The target is a MobA-like NTP transferase domain-containing protein from Enterobacterales: MATDQADALILAAGLSSRMGSWKMMLPYRQGTILDAAINNALGFCSRVVLVTGYRGDELHQRYSGYAQICLVANADYHQGMFSSIRCGVQHIESQHFFLALGDMPCISSSIYAQLWQQRGDYCLIPRFAGGKGHPVLLPQRLIETVQRATPEQNMKQIIQSDEPRYLAVENPAIHWDIDTPEQYRQLPQSVNA

The starting design is a 63-residue minibinder: MKISKELAERLKSEELARFWRSHQKLYNAYESGKITEKEFQRFFDILADSYFSYIDYLEELAK

This is the structural model for those sequences.
């Protein structure tokens, strides 16, 4: 049933070879990087579709007890981020949904709320200091386009073809993904998310 | 000395679990006010450096 409630599609399928470590399970605050990303989304969204791949069985065990989390395993996660998006969009139930990354633990629920307030029949991308970021807010109609896409296409191309809109947010966290140990060590520990 | 990739992955998983437990003790001390944010960051940098150094070492042994 497509509803006014918000789904967040969170991508957690990849391995970060640059860190030599499973970055989404690195400790952060009272839990892990991924815990923070999920909890922040659920601070606004009613439901998370979590796409897993690398060591997915462990993530399924960790999150299986939560009714708000729909676990989706992508067996083809080696093919890259777009394969995980294609896999996850099949489980979206809301009329608009967020596309979010599991390695961005500082995206506050207020950022989700700001984007949602400006939702429409278009893709909506947050921007800070001229730079685009995450999460992006997508209309449900885009799901068919994503599912019909060829493997050579990617999500950036699909969004740009759909004449996206931008929302200026005053929060640099929309750019903070974790890809290096230094980025990880610089994460804020204060709870003013 | 060399180790298998399977052993390296198991040892890395065990080290992540140890890092997590040490971090949680440190974070609880910060949350409860027993240490300042500056003290937390100082100790966290030490824990994180130790963790990533050991991960690098295991990866070298598994080559």
């Amino acid at each position: 049933m497509a509803t006014d409630q918000a789904d967040a599609l969170i991508l957690a399928a990849g391995l970060s070879s640059r860190m030599g470590s499973w970055k989404m399970m690195l400790p952060y605050r009272q839990g892990t990087i991924l815990d923070a990303a999920i909890n922040n989304a659920l601070g606004f969204c009613s439901r998370v579709v979590l796409v897993t791949g690398y060591r997915g069985d462990e993530l399924h065990q960790r999150y299986s007890g939560y009714a708000q989390i729909c676990l989706v395993a992508n067996a083809d996660y080696h093919q890259g981020m777009f394969s995980s998006i294609r896999c996850g969009v099949q489980h979206i139930e809301s009329q608009h949904f967020f596309l979010a990354l599991g390695d961005m633990p500082c995206i506050s629920s207020s950022i989700y709320a700001q984007l949602w307030q400006q939702r429409g029949d278009y893709c909506l991308i947050p921007r800070f200091a001229g730079g685009k970021g995450h999460p992006v807010l997508l209309p449900q109609r885009l799901i068919e386009t994503v599912q019909r896409a060829t493997p050579e296409q990617n999500m950036k191309q699909i969004i740009q073809s759909d004449e996206p809109r931008y929302l200026a947010v005053e929060n640099p966290a929309i750019h903070w993904d974790i890809d290096t140990p230094e980025q990880y060590r610089q994460l804020p520990q204060s709870v003013n998310a | 000395m060399k180790i298998s990739k399977e052993l390296a992955e198991r040892l890395k998983s065990e080290e992540l679990a140890r890092f997590w437990r040490s971090h949680q003790k440190l974070y609880n001390a910060y949350e409860s006010g027993k240490i300042t944010e500056k003290e937390f960051q100082r100790f966290f940098d030490i824990l994180a450096d130790s963790y990533f150094s050991y991960i690098d070492y295991l990866e070298e042994l598994a080559k």

Two binder helices face a site made largely of target loops: Met19 to Ser21, Leu26 to Thr32, Arg55, Gln189 and Ser190. The target's Met25, Pro181, Tyr184 and Arg185 contribute from helices. All structures and outcomes here come from computation, and no affinity has been measured.

Each round makes one swap in the reference, the best design so far.

## Round 1: Trp20

With histidine in place of Trp20, on the binder's first helix, the modelled interface improves. Both rings rest against target Pro27, but the hydrogen bond moves from the target backbone at Gly31 to that at Met25. The smaller ring may fit better, even though binder Gln24 loses touch with target Gln30. This design becomes the reference.

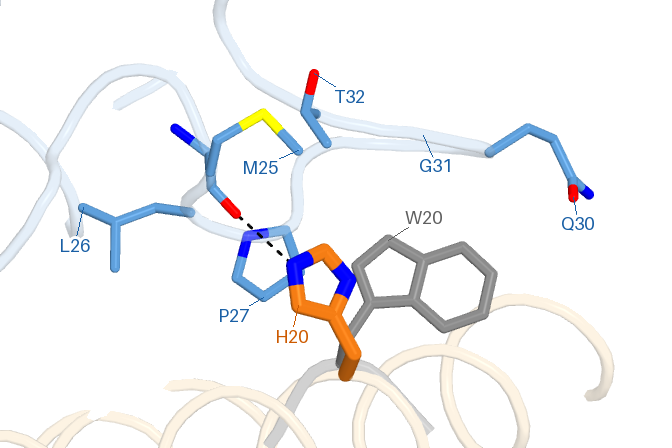
Histidine (orange) in place of Trp20 (gray), with target residues in blue, including Met25, Pro27 and Gly31. The close-ups each come from a single predicted structure, whose polar contacts are dashed; only those that persist from model to model count as bonds in the text.

## Round 2: Ser50

Glycine in place of Ser50, on the second helix, leaves predicted affinity about the same. Neither residue makes lasting contact with the target, and the reference keeps serine.

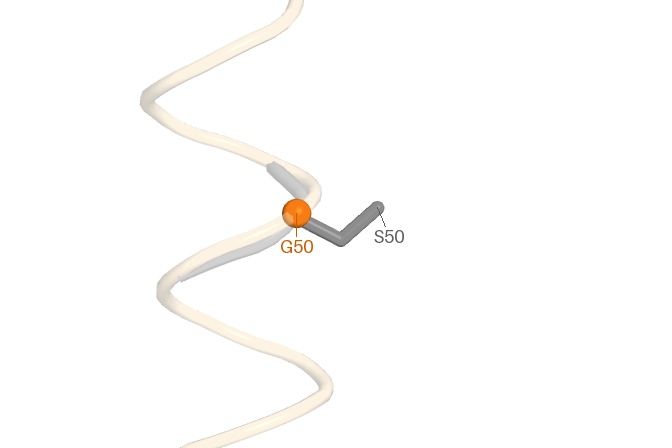
Glycine in place of Ser50, with no target residue close enough to draw.

## Round 3: His23

Tyrosine in place of His23 brings a large predicted loss. From the first helix, histidine nestles against target Pro27, Tyr28 and Arg29, whereas the variant cannot be placed reliably. The longer ring may crowd this loop. Histidine stays.

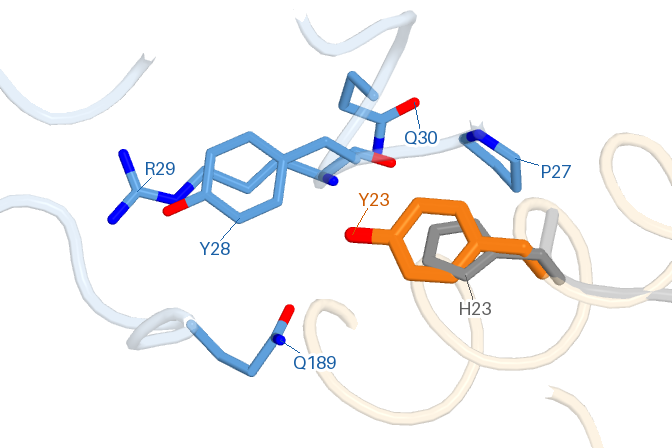
Tyrosine in place of His23, overlaid on the earlier pose near target Pro27, Tyr28 and Arg29.

## Round 4: Asp45

With asparagine in place of Asp45, the modelled interface deteriorates sharply. This second-helix aspartate only grazes target Arg185, yet without it no dependable pose emerges. So little contact cannot explain the loss, though attraction between opposite charges might. The swap is dropped.

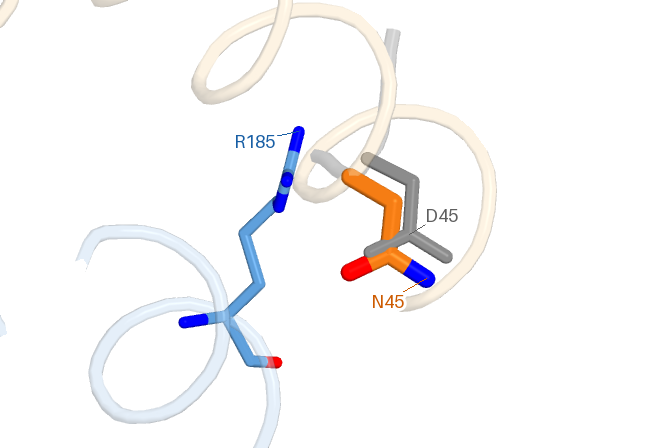
Asparagine in place of Asp45, overlaid on the earlier pose beside target Arg185.

## Round 5: Glu31

Lysine in place of Glu31 makes little difference to predicted affinity. Glutamate hydrogen-bonds from the first helix to target Gln30, while lysine finds no stable partner. That bond seems dispensable, but the reference stands.

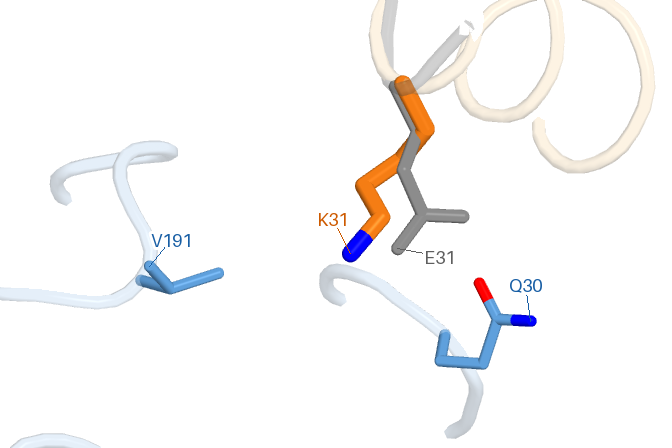
Lysine in place of Glu31, near target Gln30 and Val191.

## Round 6: Tyr27

Predicted affinity decreases with leucine in place of Tyr27, on the first helix. Tyrosine lies against target Arg29 and Gln30, while leucine reaches only Gln30. Binder Phe44 gains contact with target Gln189, but His23 loses target Tyr28, and Gln41 loses its hydrogen bond to the backbone of target Arg185. The broad ring may steady the wider interface, and it is retained.

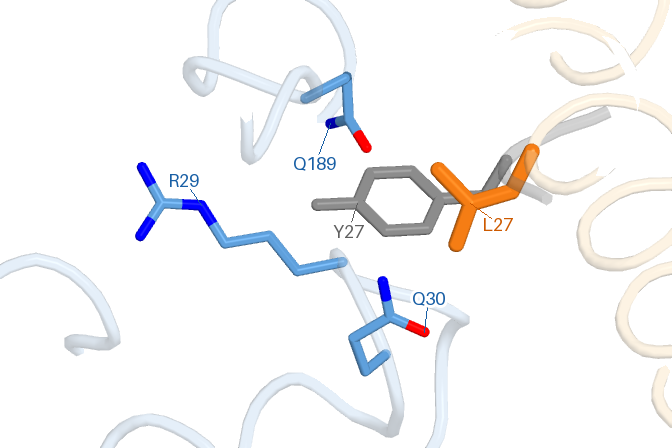
Leucine in place of Tyr27, with target Arg29, Gln30 and Gln189.

## Round 7: His23

Valine in place of His23 causes a large predicted loss. It holds target Pro27 but gives up Tyr28 and Arg29. Binder Tyr27 and Tyr30 pick up target Val191, while the second helix loses contacts with target Arg185 and Gln189. With tyrosine apparently too long and valine too short, histidine remains.

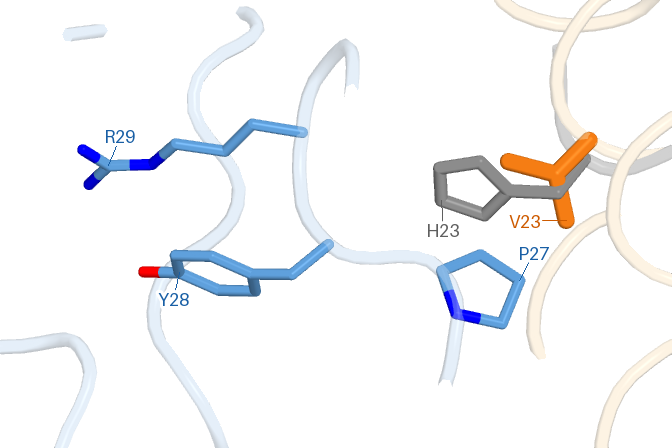
Valine in place of His23, beside target Pro27, Tyr28 and Arg29.

## Round 8: Leu16

The modelled interface holds level with methionine in place of Leu16. Both first-helix side chains pack against target Leu26, and methionine also reaches Met25. Either hydrophobic residue seems adequate, so leucine is kept.

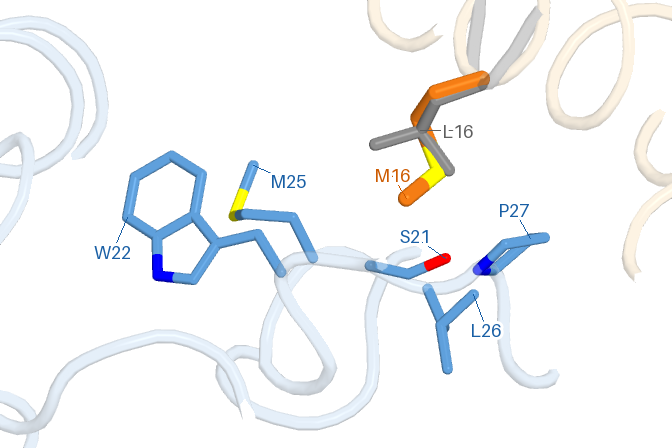
Methionine in place of Leu16, near target Met25, Leu26 and Pro27.

## Round 9: Ser13

Aspartate in place of Ser13 yields a predicted gain. This first-helix serine hydrogen-bonds to target Arg55 in the starting design, but only brushes it in the current reference. Aspartate forms a salt bridge with that arginine, and the charge pairing probably explains the gain. The new reference carries both Asp13 and His20.

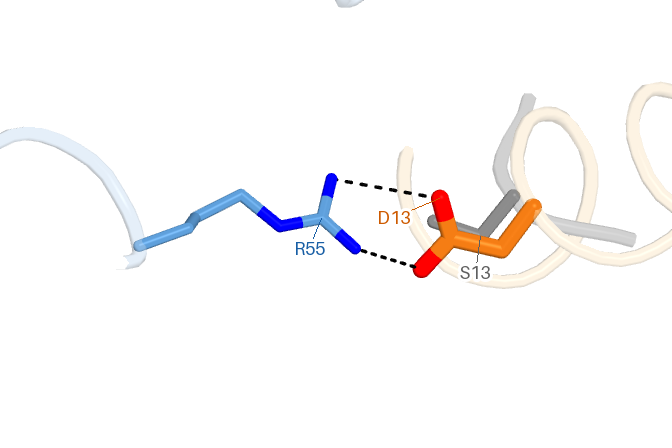
Aspartate in place of Ser13, beside target Arg55.

## Round 10: Asp45

Predicted affinity decreases steeply with valine in place of Asp45. Like aspartate, valine merely skims target Arg185, but binder Gln41 loses its hydrogen bond to that residue's backbone. Valine and asparagine both remove a negative charge, which suggests that the charge matters even without close contact. Aspartate stays.

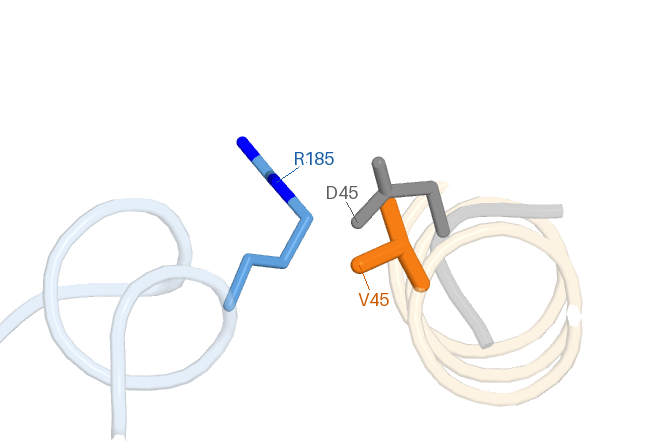
Valine in place of Asp45, beside target Arg185.

## Round 11: Tyr27

With alanine in place of Tyr27, the modelled interface deteriorates greatly. A methyl group can hardly cover target Arg29 and Gln30 as the ring does, and the binder's position becomes uncertain. Together with the milder loss for leucine, this points to a need for a broad side chain. Tyrosine remains.

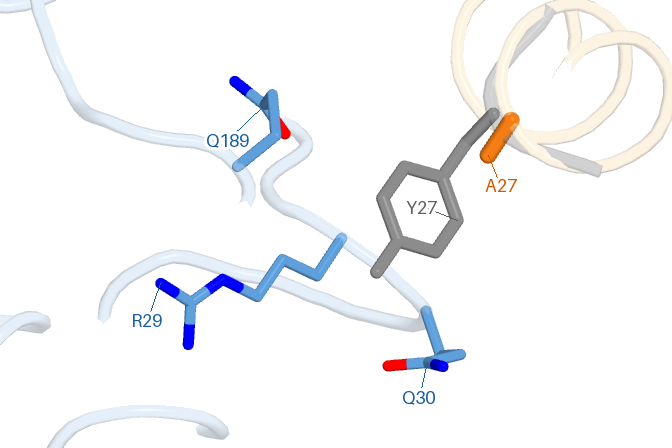
Alanine in place of Tyr27, overlaid on the earlier pose near target Arg29, Gln30 and Gln189.

## Round 12: Glu59

Arginine in place of Glu59, late in the second helix, gives no clear predicted gain or loss. Arginine lies against target Gly20, which glutamate hardly reaches. The added contact seems to be worth little, and the swap is not carried forward.

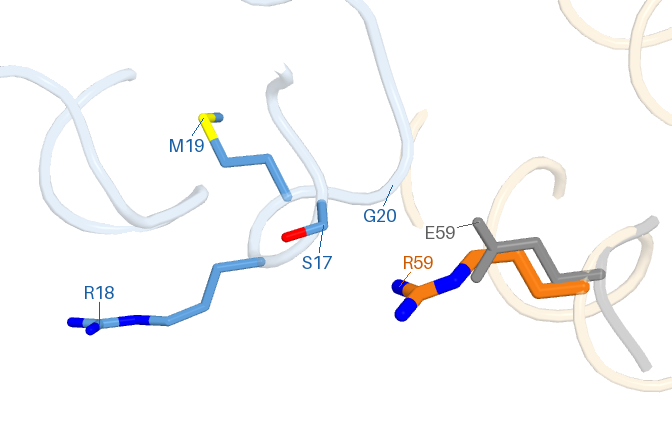
Arginine in place of Glu59, near target Ser17 to Gly20.

## Round 13: Phe52

A large predicted loss follows from arginine in place of Phe52. On the second helix, phenylalanine sits among target Met19, Leu26, Pro181 and Tyr184, while the variant has no trustworthy pose. Burying a charge in this largely nonpolar patch is probably costly. Phenylalanine is kept.

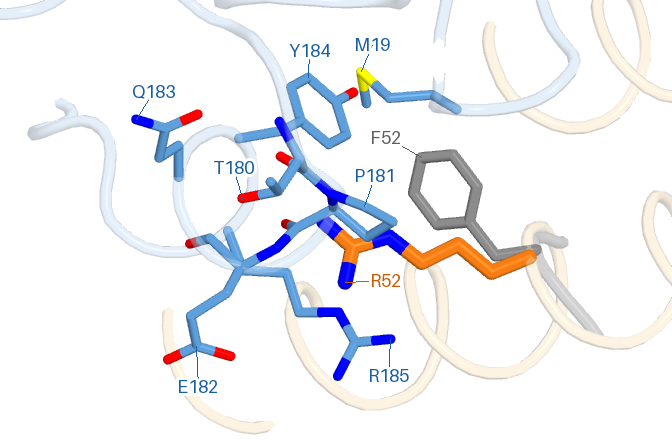
Arginine in place of Phe52, overlaid on the earlier pose near target Met19, Pro181 and Tyr184.

## Round 14: Phe19

Tryptophan in place of Phe19, on the first helix, leaves predicted affinity essentially unchanged. It keeps contact with target Pro27 and Tyr184 and adds a hydrogen bond to Tyr184, but loses Leu26. Binder Asp45 also settles against target Arg185. These changes may cancel out, and the reference stands.

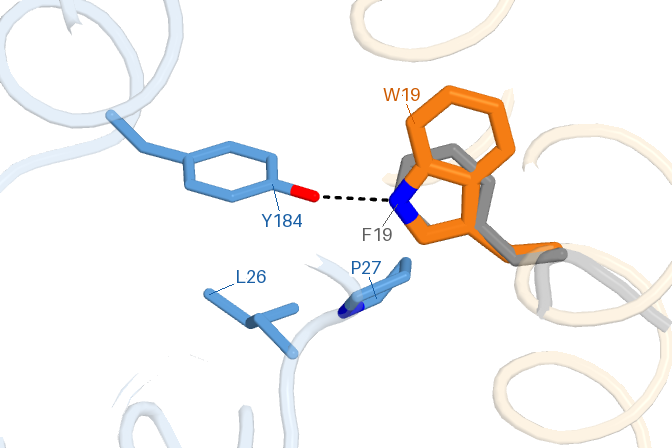
Tryptophan in place of Phe19, with target Leu26, Pro27 and Tyr184.

## Round 15: His20

With valine in place of His20, predicted affinity decreases sharply. No credible pose is found, and valine's side chain cannot reproduce histidine's hydrogen bond to the backbone of target Met25. Tryptophan and histidine both offer a ring for target Pro27 and a hydrogen-bond donor, so shrinking the residue is probably not enough in itself. Histidine stays.

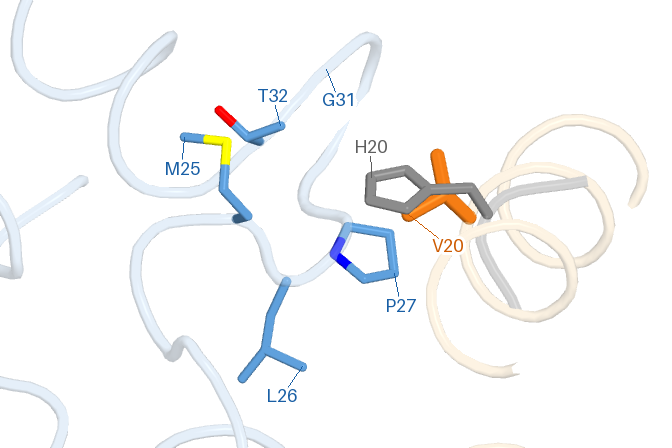
Valine in place of His20, overlaid on the earlier pose near target Met25, Pro27 and Gly31.

## Round 16: Asp49

Asparagine in place of Asp49 produces a large predicted loss. Aspartate forms a salt bridge from the second helix to target Arg185, whereas asparagine holds no target contact and the binder shifts. Since the side chains have similar shapes, the missing charge is the likely cause. The swap is discarded.

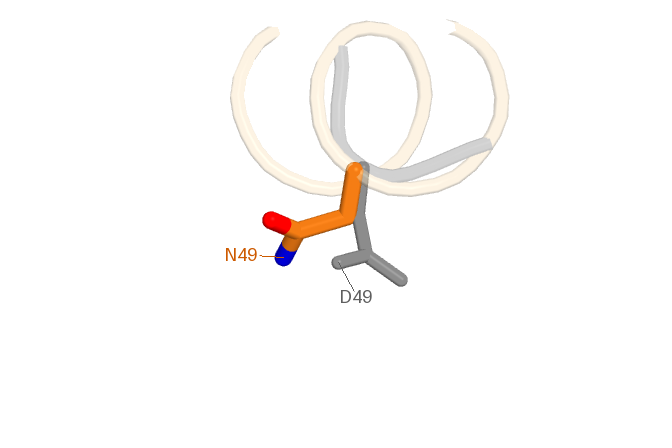
Asparagine in place of Asp49, with the old binder overlaid on the new pose and no target residue close enough to draw.

## What the target wants

The best design is the reference from round 9, with histidine in place of Trp20 and aspartate in place of Ser13. It shows a large predicted gain over the start, and its interface is modelled with confidence.

Its sequence is: MKISKELAERLKDEELARFHRSHQKLYNAYESGKITEKEFQRFFDILADSYFSYIDYLEELAK

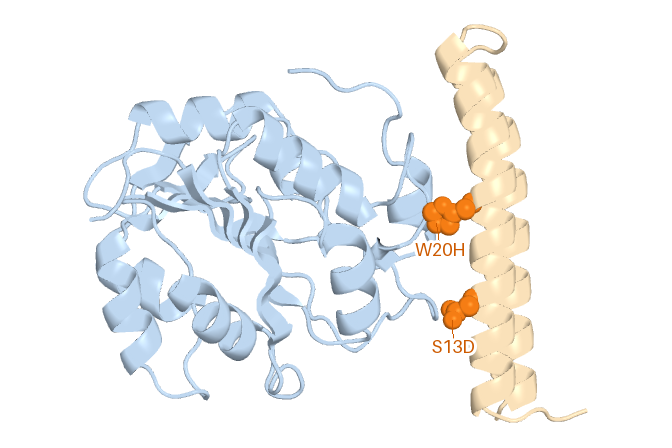
The final complex, with the target pale blue, the binder pale orange and the changed side chains as orange spheres.

The predictions favor acidic side chains facing the target's arginines: binder Asp13 for Arg55, and Asp49 and the more loosely placed Asp45 for Arg185.

Along the target loop, they favor rings of particular sizes. Binder His20 pairs a compact ring on Pro27 with a hydrogen bond to the backbone of Met25, His23 fits against Pro27 to Arg29, and Tyr27 covers Arg29 and Gln30. The target's nonpolar patch around Leu26 and Tyr184 takes binder Phe52, with leucine or methionine at position 16 and phenylalanine or tryptophan at 19.

Binder positions 31, 50 and 59 tolerate the swaps tried, and an extra contact does not always bring a predicted gain. The predictions argue against neutralizing Asp45 or Asp49, putting arginine at 52, lengthening His23 to tyrosine, or trading the rings at 20, 23 and 27 for smaller aliphatic side chains.